Side-chain swaps in an antibody Fv against a DUF2188 protein

The target is a DUF2188 domain-containing protein from Cytophagales: MAQYQLVEKHTIEHHNEYYEVRTTQNDDQSKSLFFTTNEENLEEVAAAIVAEHLPGSKHWTVIPHRKDS

The starting binder is an antibody Fv: VH: QVQLVESGGGVVRPGRSLRLSCAASGFTFSDYYMNWVRQAPGKGLEWVAYIIVGGSYKYYRDSVKGRFTISRDDSKNTLYLQMNSLRTEDTAVYYCARSFLVSNGMDYAIVGFDVWGLGTTVTVSS VL: DIVMTQSPLSLSVTPGEPASISCRSSQSVLDSFGLNYLDWYLQKPGHSPQLLIYLASNRFSGVPDRFSGSGSGTEYTLKISRVEAEDVGVYYCMQDFTFKATFGQGTKLEIK

The site has a helical side, running from Leu42 to Glu52, and a loop at Pro55 to Lys58 that leads into a strand at His59 to Val62. A second stretch, Thr24 to Asp28, completes it.

Binder residues are marked HC (heavy chain) or LC (light chain), and unmarked residues belong to the target. Numbering is sequential along each chain. All structures and binding outcomes here come from computation, not measurement. Each variant is compared with the baseline, the best design up to that point.

1. HC Ile110 in CDR-H3 rests on Trp60 and makes backbone hydrogen bonds to Lys58, while LC Leu35 in CDR-L1 touches His59. What is the likely effect of HC I110E/LC L35E? Likely a large loss in binding. The model cannot place this variant reliably. Burying two carboxylates where hydrophobic side chains sat is probably costly, though neither swap can be blamed alone.

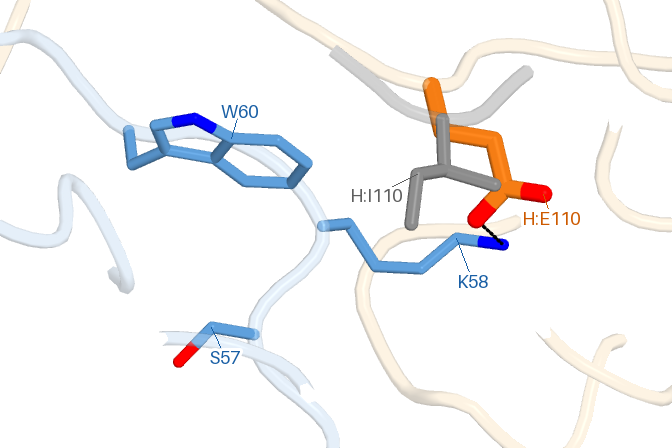
HC I110E is shown with the old side chain gray, the new one orange, and target Ser57, Lys58 and Trp60 blue. The close-ups each come from a single predicted structure, whose polar contacts are dashed; the text counts only contacts that most of the models share.

2. HC Val53 in CDR-H2 only grazes Ala51 on the helix. Does HC V53I affect binding? It seems to: predicted binding improves, and this variant becomes the baseline. The isoleucine reaches Ala47, Ala48 and Ala51, so its extra carbon probably fills space above these small side chains. Elsewhere, HC Leu101 gains contact with Glu43, and LC Ser32 hydrogen-bonds to Asp28.

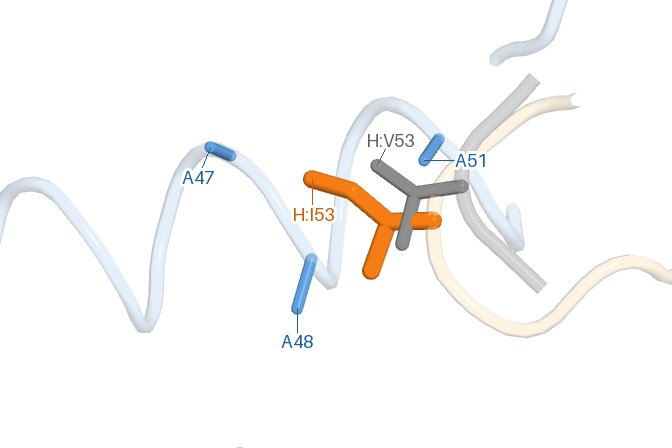
HC V53I is shown with target Ala47, Ala48 and Ala51.

3. HC Tyr108 in CDR-H3 lies against Glu43, Trp60 and Val62, its backbone bonded to that of Trp60. LC Phe97 in CDR-L3 touches Asn26. Does HC Y108K/LC F97R improve or worsen binding? It worsens it greatly, in the prediction. The lysine forms a salt bridge with Glu43 and the arginine forms one with Asp28, but the lysine misses Val62 and some helix contacts go. The new charge pairs apparently cannot repay the lost packing.

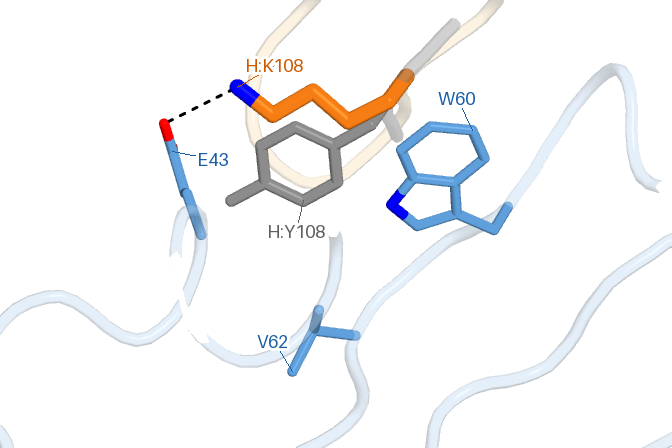
HC Y108K is shown with target Glu43, Trp60 and Val62.

4. HC Y108I replaces the same ring, which spans Glu43, Trp60 and Val62, with a branched aliphatic group. Is this variant better, worse or tied? Far worse, as computed. No dependable complex emerges. Hydrophobicity alone seems insufficient here, perhaps because isoleucine lacks the reach and flat face of tyrosine.

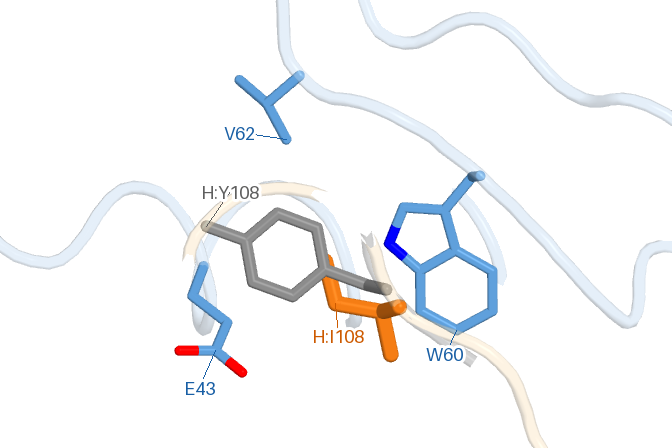
HC Y108I is shown with target Glu43, Trp60 and Val62.

5. HC Leu101 in CDR-H3 shares Glu43 and Trp60 with HC Tyr108. What is the likely effect of HC L101H/Y108R? Likely a steep fall in binding. The placement is too uncertain to read contacts from. Making both residues more polar may strip away the hydrophobic cover around Trp60.

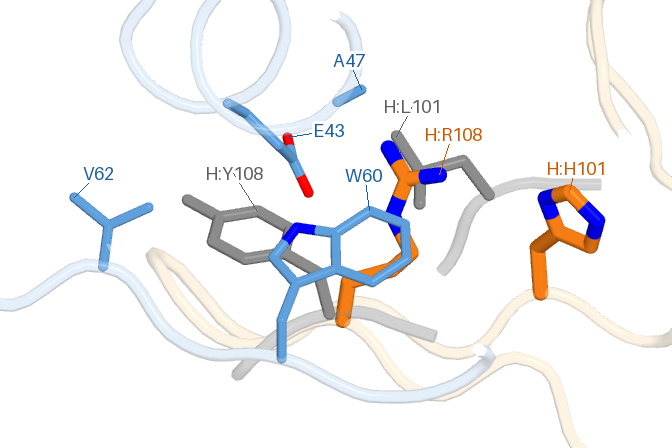
HC L101H/Y108R is shown with target Glu43, Ala47, Trp60 and Val62.

6. HC Asp31 in CDR-H1 sits against the like-charged Glu44, and HC Leu101 touches Glu43 and Trp60. Does HC D31S/L101F affect binding? It does not appear to in the model, so the baseline stays. The serine keeps the Glu44 contact without the repulsion, while the phenylalanine meets Ala47 in place of the leucine's partners. Both swaps may be neutral, or their effects may cancel.

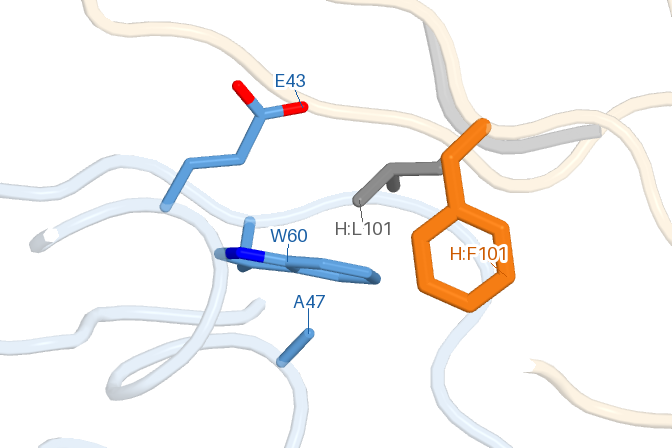
HC L101F is shown with target Glu43, Ala47 and Trp60.

7. HC Ile52 in CDR-H2 touches Ala51, and LC Phe97 lies against Asn26. Does HC I52V/LC F97I improve or worsen binding? It improves it, by prediction, and both swaps enter the baseline. The valine keeps Ala51, while the new isoleucine merely brushes Lys58. HC Ile53 loses Ala51, and LC Ser32 loses its bond to Asp28. These contacts do not explain the gain, and neither swap can take sole credit.

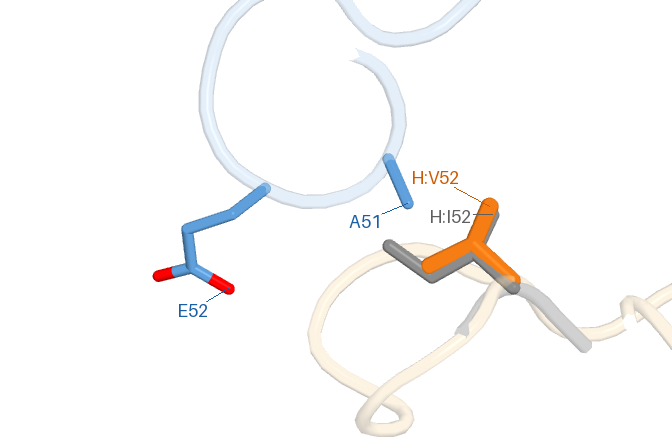
HC I52V is shown with target Ala51 and Glu52.

8. HC Tyr108 still covers Glu43, Trp60 and Val62 in this baseline. Is HC Y108R alone better, worse or tied? Worse, the model says. The arginine keeps Trp60 and the backbone bond and forms a salt bridge with Glu43, but it misses Val62, and HC Leu101 loses Glu43. As with lysine, a charge pair seems a poor trade for the ring's fit.

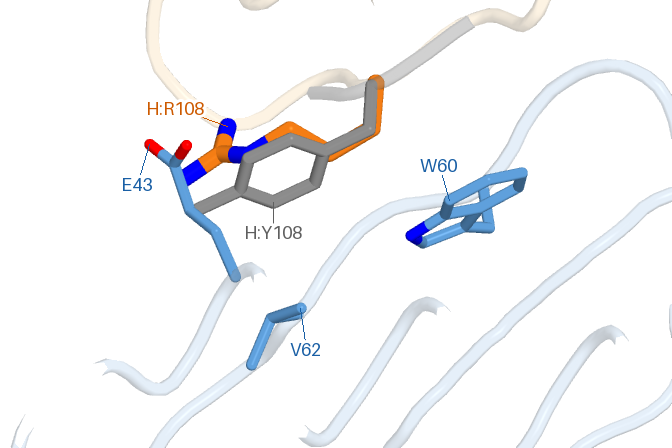
HC Y108R is shown with target Glu43, Trp60 and Val62.

9. HC Ile53 now rests on Ala47 and Ala48, and HC Tyr108 holds its usual place between helix and strand. What is the likely effect of HC I53F/Y108F? Likely a loss in binding. HC Phe53 adds Ala51, and HC Phe108 keeps the tyrosine's partners, so the contacts offer no clear cause. Crowding at the helix and the missing hydroxyl are both possibilities.

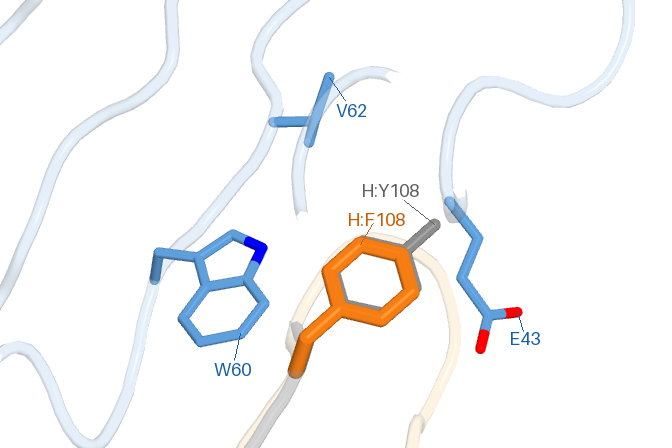
HC Y108F is shown with target Glu43, Trp60 and Val62.

10. LC Ser32 in CDR-L1 lightly touches Thr24, while HC Tyr108 meets Glu43, Trp60 and Val62. Does HC Y108N/LC S32R affect binding? It seems to: predicted binding weakens. The arginine settles against Thr24, but the asparagine holds only Trp60, including the backbone bond. Nearby, HC Asp107 moves its hydrogen bond from Thr61 to His59. Asparagine is probably too short to link helix and strand, though the arginine may share the blame.

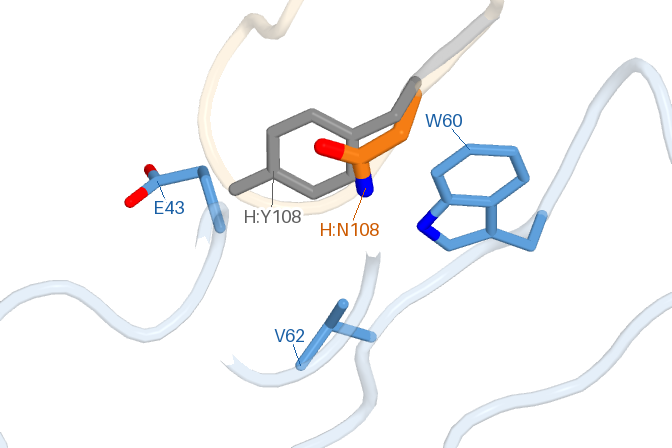
HC Y108N is shown with target Glu43, Trp60 and Val62.

11. HC Asp107 in CDR-H3 touches His59 and hydrogen-bonds to Thr61. LC Phe33 in CDR-L1 lies on Thr24 and His59. Does HC D107E/LC F33D improve or worsen binding? It improves it, as modelled, and both swaps are carried forward. The Thr61 bond goes, but both new residues touch and hydrogen-bond to His59, and LC Asp33 keeps Thr24. Histidine can donate hydrogen bonds to carboxylates, which plausibly explains why the pair suits this spot.

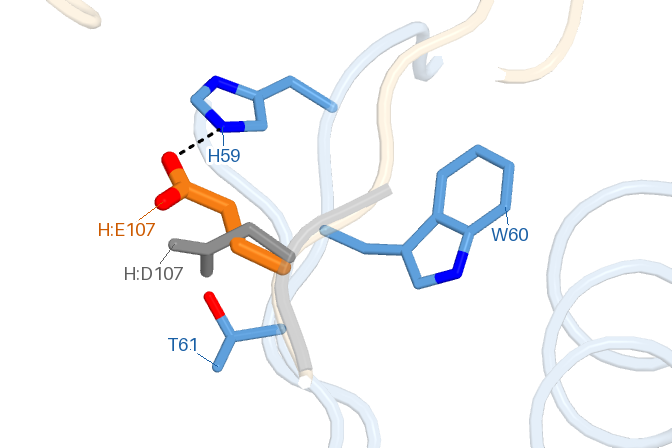
HC D107E is shown with target His59, Trp60 and Thr61.

12. HC Asp31 remains beside Glu44, and HC Tyr57 in CDR-H2 covers Glu52 and Pro55. Is HC D31S/Y57K better, worse or tied? A predicted tie, so neither swap is kept. The serine still touches Glu44, and the lysine keeps Pro55 without pairing with Glu52. Its aliphatic stem may stand in adequately for the ring.

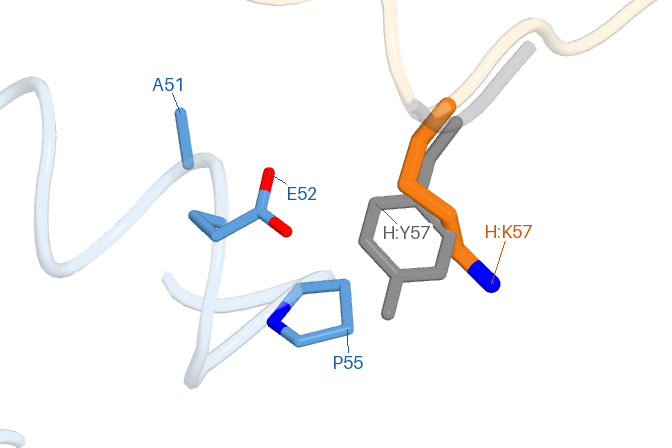
HC Y57K is shown with target Ala51, Glu52 and Pro55.

13. HC Asp31 holds its negative charge close to that of Glu44. What is the likely effect of HC D31S by itself? Likely no real change, and the baseline stands. The serine preserves the contact and removes the charge. The repulsion therefore seems to cost little, perhaps because water screens it.

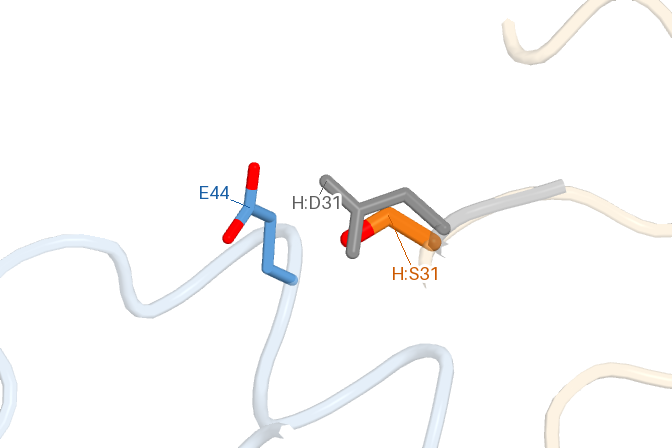
HC D31S is shown with target Glu44.

14. HC Leu101 lies on Glu43 and Trp60, and HC Glu107 hydrogen-bonds to His59. Does HC L101H/E107K affect binding? It seems to: computed binding weakens sharply. The histidine finds no stable partner, and the lysine touches Thr61 instead of His59. The binder shifts, with HC Tyr33 leaving Ala51 for Ser57 and Lys58. Losing a hydrophobic contact and a hydrogen bond together probably unseats CDR-H3.

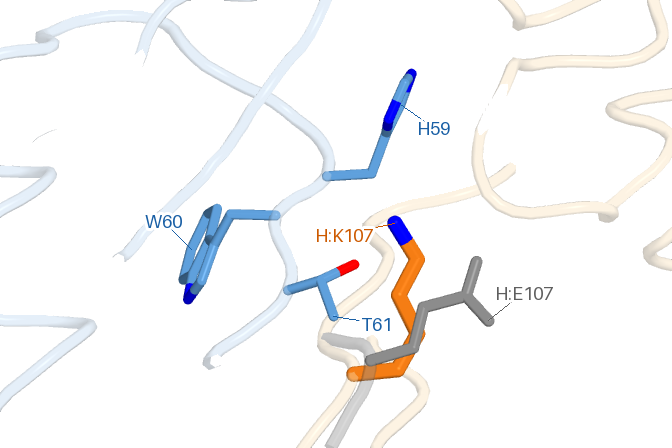
HC E107K is shown with target His59, Trp60 and Thr61.

15. HC Tyr57 touches Glu52 and Pro55, while HC Met106 in CDR-H3 leans on Val62 and pairs with its backbone. Does HC Y57I/M106D improve or worsen binding? It worsens it, according to the model. The isoleucine keeps only Pro55, the aspartate keeps only the backbone bond, and HC Glu107 sits less closely on His59. A charge beside the hydrophobic Val62 is a plausible cause, though the swaps are not separated.

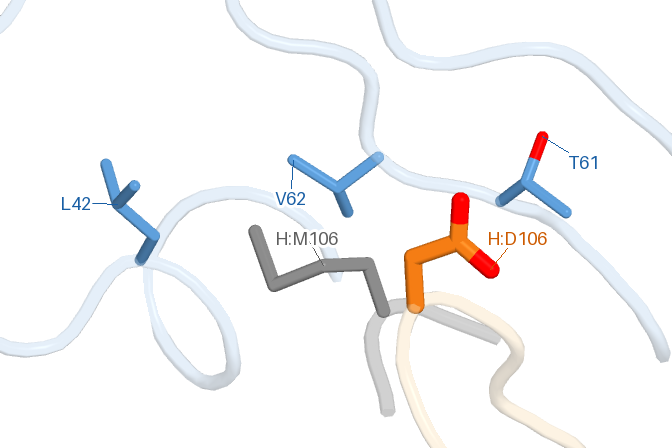
HC M106D is shown with target Leu42, Thr61 and Val62.

16. LC Asp96 in CDR-L3 holds Lys58 through a salt bridge and a backbone hydrogen bond. Is LC D96Y better, worse or tied? Worse, by prediction. The tyrosine lies against Lys58 but makes neither bond. HC Ile110 also loses a hydrogen bond to Lys58, and LC Phe99 loses Gly56. The aspartate probably both balances the lysine's charge and positions it for its other partners.

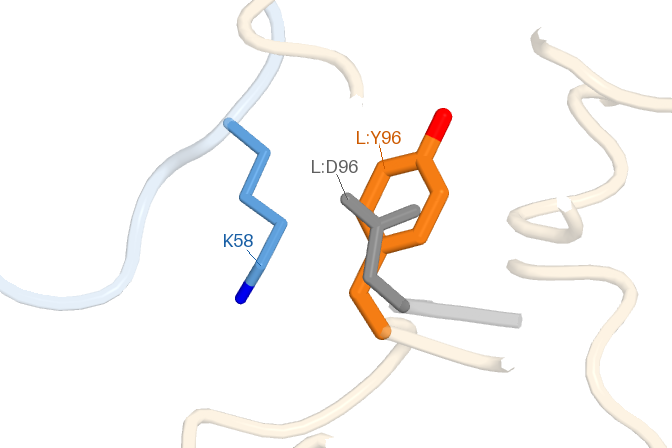
LC D96Y is shown with target Lys58.

The best design overall is variant 11, which carries HC I52V/V53I/D107E and LC F33D/F97I. It is predicted to bind far better than the start, with a confidently modelled interface.

Its sequence is: VH: QVQLVESGGGVVRPGRSLRLSCAASGFTFSDYYMNWVRQAPGKGLEWVAYIVIGGSYKYYRDSVKGRFTISRDDSKNTLYLQMNSLRTEDTAVYYCARSFLVSNGMEYAIVGFDVWGLGTTVTVSS VL: DIVMTQSPLSLSVTPGEPASISCRSSQSVLDSDGLNYLDWYLQKPGHSPQLLIYLASNRFSGVPDRFSGSGSGTEYTLKISRVEAEDVGVYYCMQDITFKATFGQGTKLEIK

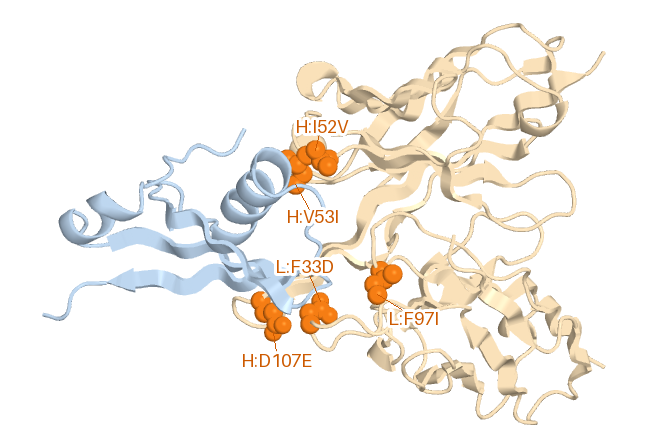
The final complex is shown with the target pale blue, the binder pale orange, and side chains that differ from the start as orange spheres.

Against this target, the predictions favor a CDR-H3 that runs along the strand and its adjoining loop, with HC Met106, HC Tyr108 and HC Ile110 bonded to the backbones of Val62, Trp60 and Lys58. Tyrosine is preferred at HC 108: every variant that replaces it fares worse, although only isoleucine and arginine are tested alone. Hydrophobic side chains appear to suit HC 101, 106 and 110 and LC 35, on the evidence of paired swaps.

On the helix, the predictions favor isoleucine at HC 53 over the alanine patch. They also favor acidic side chains in specific places: HC Glu107 and LC Asp33 together around His59, and LC Asp96 against Lys58. HC 31 accepts serine and HC 57 appears to accept lysine, without gain. The changes to avoid are putting charged or polar groups at the hydrophobic contacts, removing the acidic partners of His59 and Lys58, and trading HC Tyr108 for a salt bridge to Glu43.